Side-chain replacements in a minibinder against the toxin Res

The target, the toxin Res from Pseudomonas putida: MILWRISAYADLSGTGGLRVSGRWHQAGRPVVYAATSPPGAMLEVLVHLEIDPEDFPTTMRLLRIELPDTVSQAQLPALQPGWSAQPELTRTLGNRFLDDCSALLLPVPSAIMPSTTNYLFNPRHPQAQSAKIQVEDFTPDSRLF

The starting binder, a helical design of 78 residues: SREALRRLLASAQRRLRRARREAPPTPMAEELLQAGGMLIRMLERYIRENPPSDEAEAAFGAAFEAAFDLMERLVRSQ

In silico complex, binder last:
């Protein structure tokens, strides 16, 4: 399976999660947030900018993350409407996934496109070693600027 | 359909040129326009490298439209 992330760094260490909380985790845990498509990864970056403009990456690398189709996945319980406005709920669920470390991936709904799936990737899980990363070049055509 | 993605590409290119022309000369506006350019490259590459698939093209197109529309809105708010 292929996942996508836009980041300043070309690794899956997720060490930013130790210092900064996200929607699905409280600070103190390594974690990688990933999308199922390149524009999905960009959408998540742009949404984050709208929330916290100072956290916008000044260098955007597009990471193609290749994983075996057999990697373990956990599952969220059914979510009630309004879950996207409840960070305590979503962080509790993500913290449990990361702390249990029983699966590599947790599929999560996108807060912007709820029919679209994003993934939490747990760098501490043994199957994390199976991931292969490529940095994709999507430099804009200079004539568009 | 593949034709719908090509129309989307042509439209997105015109919209990016307009957004560039109308954007203020701020570092944030420049970063947002770069993001728009990257999105166009993603769509160009997708059309070139992927065989036709109604479901996959619809999913890619929806994600592209959401991201590109947000980029435009953010540029306008600068």
């Amino acid at each position: 399976m292929i996942l996508w992330r836009i980041s300043a760094y070309a690794d899956l260490s997720g060490t930013g999660g130790l210092r900064v909380s996200g929607r699905w985790h409280q600070a103190g845990r390594p974690v990688v947030y990933a999308a199922t498509s390149p524009p999905g990864a960009m959408l998540e970056v742009l949404v984050h900018l709208e929330i916290d403009p100072e956290d916008f990456p000044t260098t955007m690398r597009l990471l193609r993350i290749e994983l075996p189709d057999t990697v373990s996945q956990a599952q969220l319980p059914a979510l009630q409407p309004g879950w996207s406005a409840q960070p305590e709920l979503t962080r509790t669920l993500g913290n449990r996934f990361l702390d249990d470390c029983s699966a590599l991936l947790l599929p999560v709904p996108s807060a912007i496109m709820p029919s679209t799936t994003n993934y939490l990737f747990n760098p501490r899980h043994p199957q994390a070693q199976s991931a292969k990363i490529q940095v994709e070049d999507f430099t804009p055509d200079s004539r568009l600027f | 359909s593949r034709e719908a993605l090509r129309r989307l590409l042509a439209s997105a290119q015109r919209r990016l040129r307009r957004a560039r022309r109308e954007a203020p000369p701020t570092p944030m506006a420049e970063e947002l326009l770069q993001a728009g350019g990257m999105l166009i490259r993603m769509l160009e590459r997708y059309i070139r490298e992927n065989p036709p698939s109604d479901e996959a093209e619809a999913a890619f197109g929806a994600a592209f439209e959401a991201a590109f529309d947000l980029m435009e809105r953010l540029v306008r708010s600068q």

The site is largely hydrophobic. The binder's helix 3 lies along target Pro39, Leu43, Leu46 and Val47, helix 2 reaches from target Phe56 across Met42 to Phe138 and Pro140, and helix 1 meets the target's terminal Phe145. Binder Arg45 and Arg73 form salt bridges with target Glu136 and Glu50, respectively.

All structures and outcomes here come from computational prediction, not from an assay. Each mutant is made from, and compared with, the best design so far, called the reference. Replaced residues always belong to the binder.

1. Phenylalanine in place of Arg17, valine in place of Arg20, threonine in place of Met42 and lysine in place of Leu70 together appear highly detrimental to predicted binding. The mutant cannot be placed reliably on the target. In the reference, binder Arg20 holds target Phe145, while binder Met42 and Leu70 cover hydrophobic patches that probably suit polar side chains poorly.

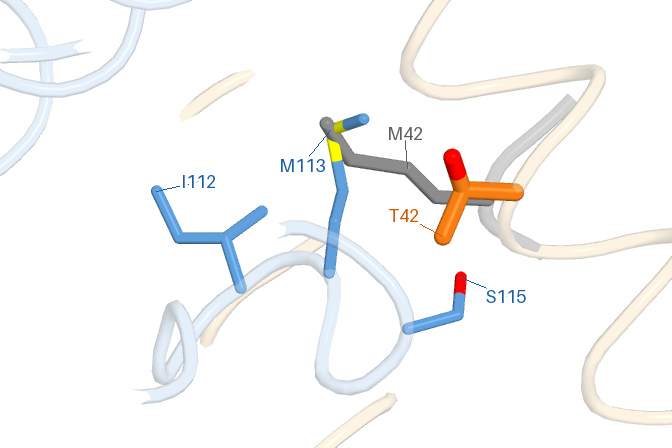
Threonine in place of Met42 near target Ile112, Met113 and Ser115, with the old binder overlaid on the new pose (old side chain gray, new orange, target residues blue). Only one of the repeated predictions is pictured each time, with dashes for its possible hydrogen bonds; the discussion ignores those that don't recur across predictions.

2. According to the structural model, leucine in place of Ala67 increases binding. This helix 3 position trades target Leu43 for Leu46, and binder Ala62 picks up Leu43. The longer side chain plausibly fills more of the space between the helices. The mutant becomes the reference.

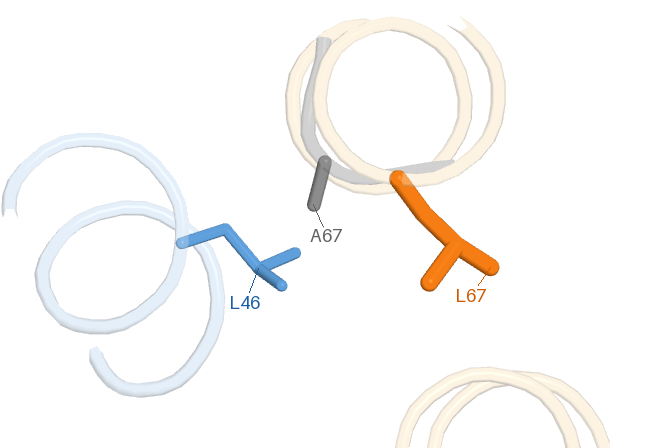
Leucine in place of Ala67 beside target Leu46, with the old binder overlaid on the new pose.

3. For tyrosine in place of Glu31, glutamate in place of Arg45, isoleucine in place of Phe60 and arginine in place of Leu70, the predicted change in binding is a large decrease. The pose shifts. Tyr31 finds target Val45 and Met60, but position 45 loses its salt bridge to target Glu136 and position 70 leaves target Leu46. Either loss could contribute.

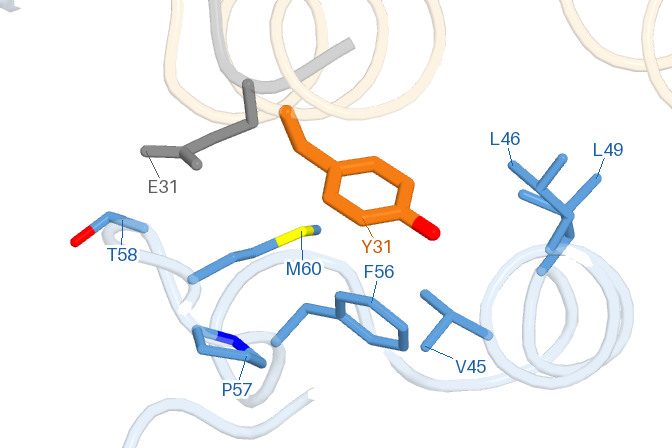
Tyrosine in place of Glu31, with target Val45, Phe56 and Met60.

4. With isoleucine in place of Ala58, the complex is predicted to form less readily. The alanine, on helix 3, only grazes target Met113. Isoleucine packs against it, but binder Ala62 and Ala63 lose target Leu43, which suggests that the added bulk disturbs neighboring packing.

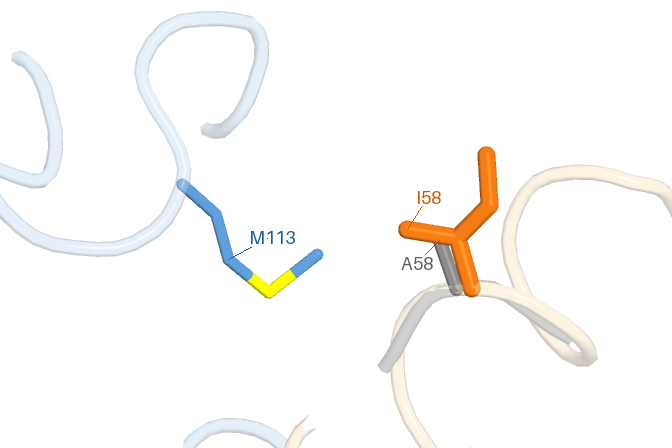
Isoleucine in place of Ala58 beside target Met113.

5. If phenylalanine is put in place of Gly37, the binder is expected to bind about equally well. The helix 2 glycine skims target Pro140 and Leu144, whereas the ring rests on target Phe145. Binder Arg20 loses its hydrogen bond to that residue's backbone, perhaps offsetting the gain.

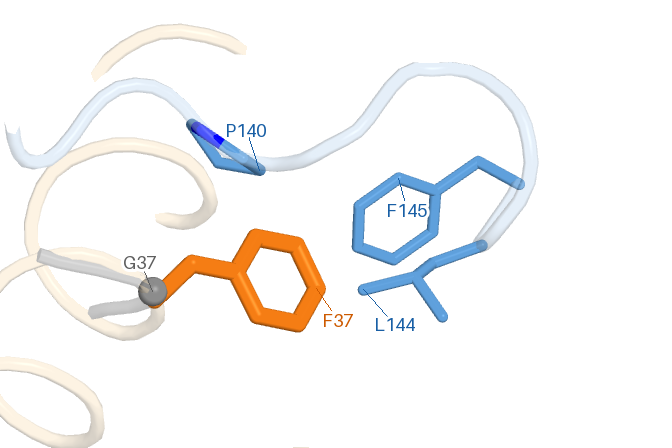
Phenylalanine in place of Gly37, with target Pro140, Leu144 and Phe145.

6. Leucine in place of Ala19, proline in place of Thr26, arginine in place of Glu31 and glutamine in place of Arg45 together appear inconsequential for predicted binding. Positions 19 and 26 make no lasting target contact, and Arg31 keeps target Phe56 and Thr58. Gln45 gives up the salt bridge but stays against target Phe138, so that charge pair seems dispensable here.

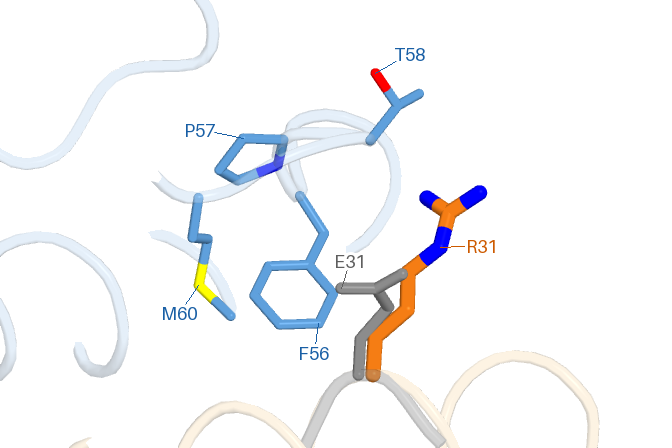
Arginine in place of Glu31, with target Phe56 and Thr58.

7. According to the structural model, tyrosine in place of Met38 greatly decreases binding. This helix 2 position keeps target Met42 and Met60, exchanges Pro140 for Phe138, and adds a hydrogen bond to the Met60 backbone. However, binder Arg20 lets go of target Phe145. A rigid ring may fit here only at a cost elsewhere.

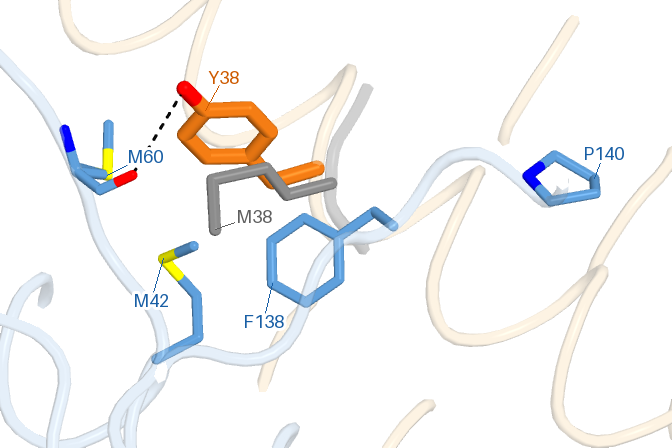
Tyrosine in place of Met38 among target Met42, Met60, Phe138 and Pro140.

8. For histidine in place of Arg41, the computed change in binding is a decrease. Both side chains lie against target Phe138, but histidine, probably too short, lacks arginine's hydrogen bond to the backbone of target Thr139. Binder Arg20 again loses target Phe145.

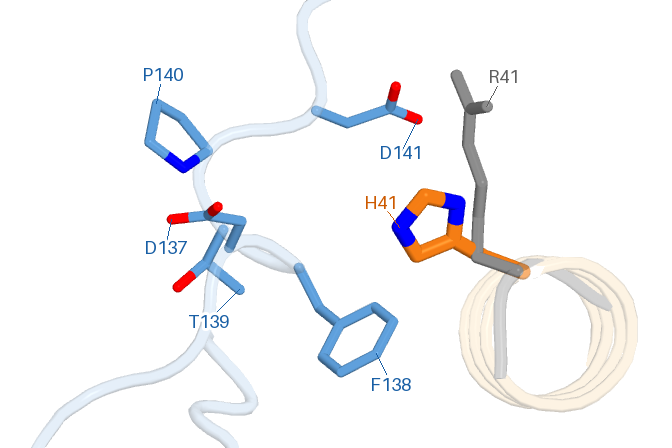
Histidine in place of Arg41 beside target Phe138 and Thr139.

9. With arginine in place of Gln34, glutamine in place of Arg41, tryptophan in place of Phe60 and asparagine in place of Asp69, the complex is predicted to form much less readily. Position 34 loosens from target Met60 and Pro140, yet Gln41 keeps the bond to target Thr139, Trp60 stays on target Pro39, and Asn69 merely brushes target Glu50. These contacts do not explain so large a loss.

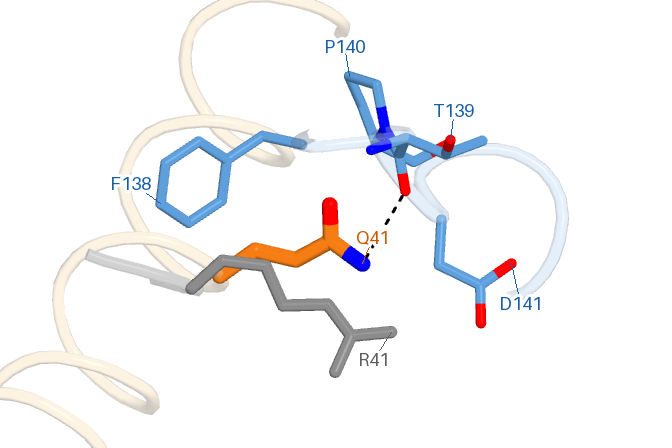
Glutamine in place of Arg41 beside target Thr139 and Pro140.

10. If arginine is put in place of Glu31, aspartate in place of Ala63, alanine in place of Leu67 and glutamine in place of Met71, the binder is expected to bind better. Position 63 leaves target Leu43 to hydrogen-bond with Ser37 and pack against Pro39 and Gly40, at the start of a target helix, where a carboxylate is often favorable. The restored Ala67 returns to target Leu43, Arg31 retains target Phe56, and Gln71 grazes target Leu46. The new hydrogen bond is an attractive explanation, but no replacement is isolated. All four enter the reference.

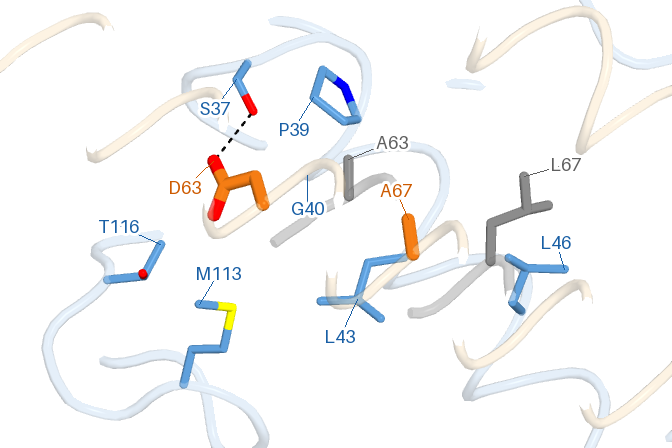
Aspartate in place of Ala63 and alanine in place of Leu67 near target Ser37, Pro39, Gly40 and Leu43, with the old binder overlaid on the new pose.

11. Arginine in place of Ser77 appears inconsequential for predicted binding. This previously unengaged position at the end of helix 3 gains a salt bridge with target Glu50, while binder Arg41 loses its bond to target Thr139. A peripheral ion pair, competing with water, may be worth little.

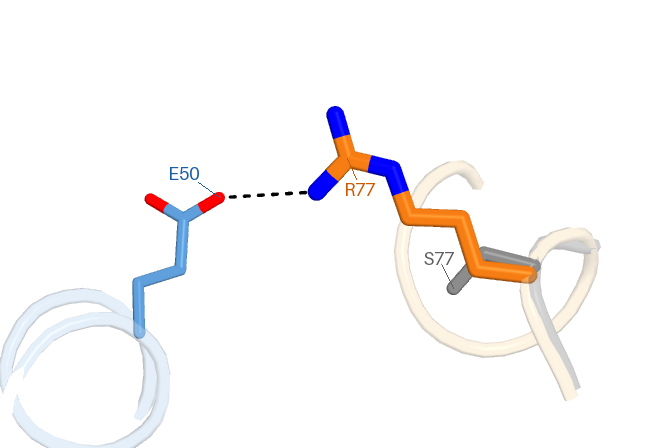
Arginine in place of Ser77 beside target Glu50.

12. According to the structural model, serine in place of Gln34 leaves binding essentially unaffected. The shorter side chain hardly reaches target Pro140, against which glutamine rests. New contacts from binder Gln13 and Ile40 to target Leu144 may compensate.

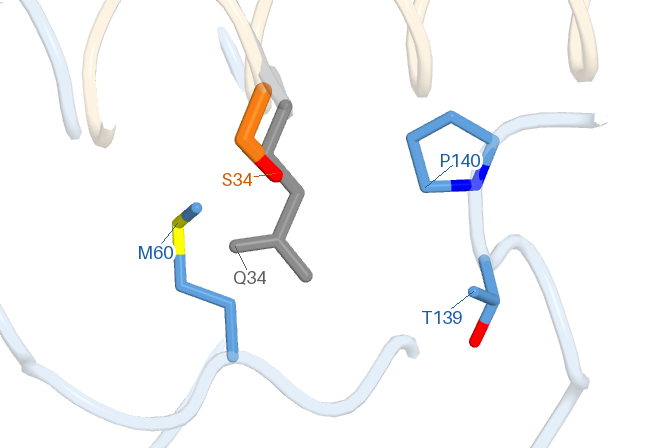
Serine in place of Gln34, with target Met60, Thr139 and Pro140.

13. For isoleucine in place of Met38, the predicted change in binding is negligible. Isoleucine preserves the contacts with target Met42, Met60 and Phe138 and adds Ser142. Set beside the tyrosine mutant, this suggests a preference for nonpolar side chains of moderate size.

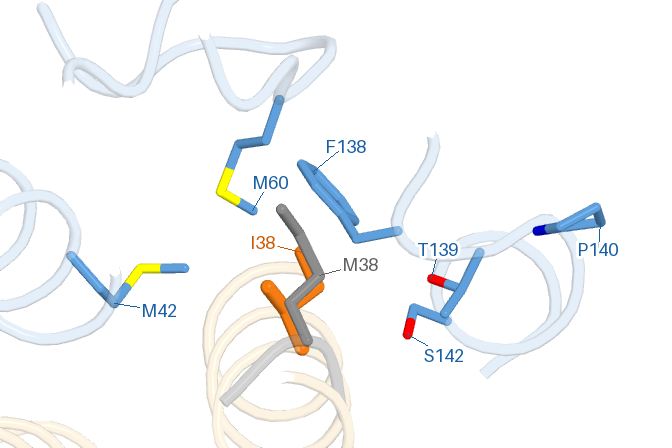
Isoleucine in place of Met38 among target Met42, Met60, Phe138 and Ser142.

14. With phenylalanine in place of Leu32, tyrosine in place of Met38, tryptophan in place of Arg45 and phenylalanine in place of Ala67, the complex is predicted to form far less readily. No dependable pose emerges. Four added aromatic side chains probably crowd the face that meets target Met42, Leu43 and Phe138, and Tyr38 alone is already costly in mutant 7.

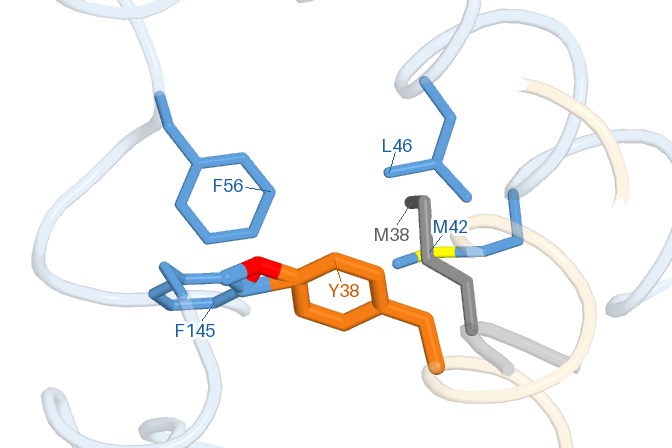
Tyrosine in place of Met38 near target Met42, Leu46, Phe56 and Phe145, with the old binder overlaid on the new pose.

15. If isoleucine is put in place of Ala35, the binder is expected to bind slightly better. From helix 2, alanine touches target Met42 and Met60; isoleucine keeps the former and extends to target Leu46 and Phe56. Fuller hydrophobic packing likely accounts for the small gain, and the mutant becomes the reference.

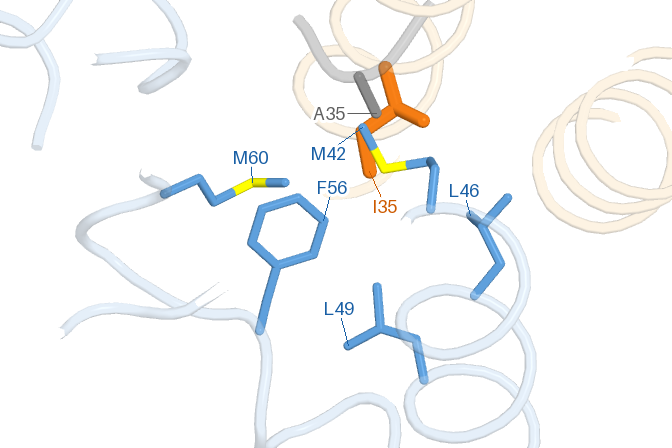
Isoleucine in place of Ala35 among target Met42, Leu46 and Phe56.

16. Methionine in place of Ile35 appears inconsequential for predicted binding. It adds target Val45, Leu49 and Met60 to isoleucine's partners, but binder Arg73 loses its salt bridge with target Glu50. That loss, or methionine's flexibility, may cancel the wider packing. Isoleucine stays.

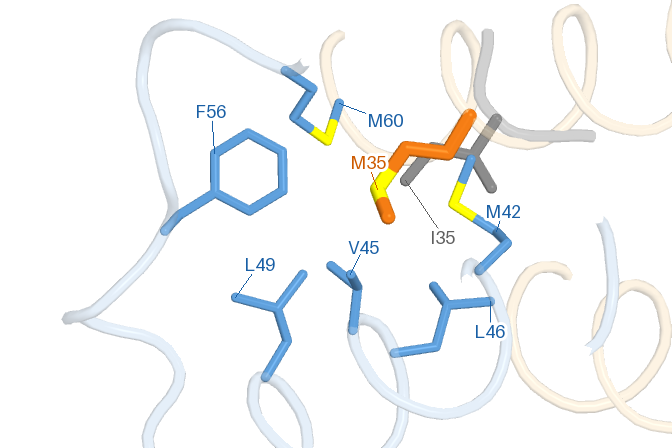
Methionine in place of Ile35 among target Met42, Val45, Leu46, Leu49, Phe56 and Met60.

The best design overall is mutant 15: SREALRRLLASAQRRLRRARREAPPTPMAERLLQIGGMLIRMLERYIRENPPSDEAEAAFGADFEAAFDLQERLVRSQ

It differs from the start by Arg31, Ile35, Asp63 and Gln71, and is predicted to bind far better, with a confidently modelled interface.

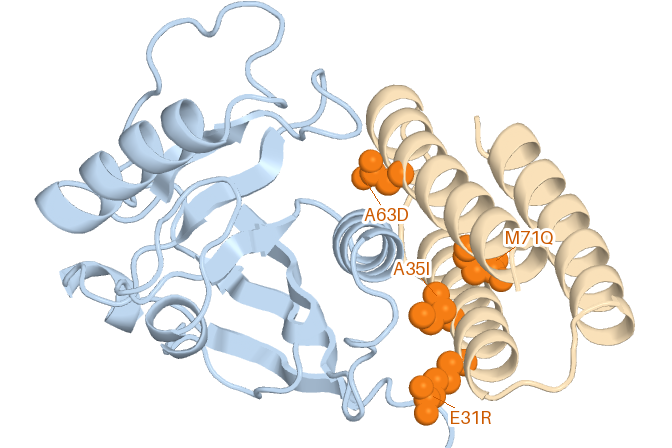
The final complex, with the target pale blue, the binder pale orange and the side chains that differ from the start as orange spheres.

The predictions favor a closely fitted nonpolar face on helices 2 and 3. Binder positions 35 and 38 suit isoleucine or methionine against the patch around target Met42. Binder Leu39, Met42, Phe60 and Phe64 surround target Pro39, binder Ala66 and Ala67 meet target Leu43, and binder Leu70 covers target Leu46 and Val47. Leucine also serves at position 67, at least alongside Ala63. Among polar positions, the best design pairs Asp63 with target Ser37, Arg45 with target Glu136 and Arg73 with target Glu50, although neither salt bridge seems essential. Arginine is preferred to histidine at position 41.

The predictions disfavor tyrosine at position 38 and isoleucine at 58. On the weaker evidence of combined replacements, they also disfavor a positive charge at 70 and several new aromatic rings at once. Extra contacts at positions 37 and 77 bring no predicted gain, so a new contact is best weighed against those it displaces.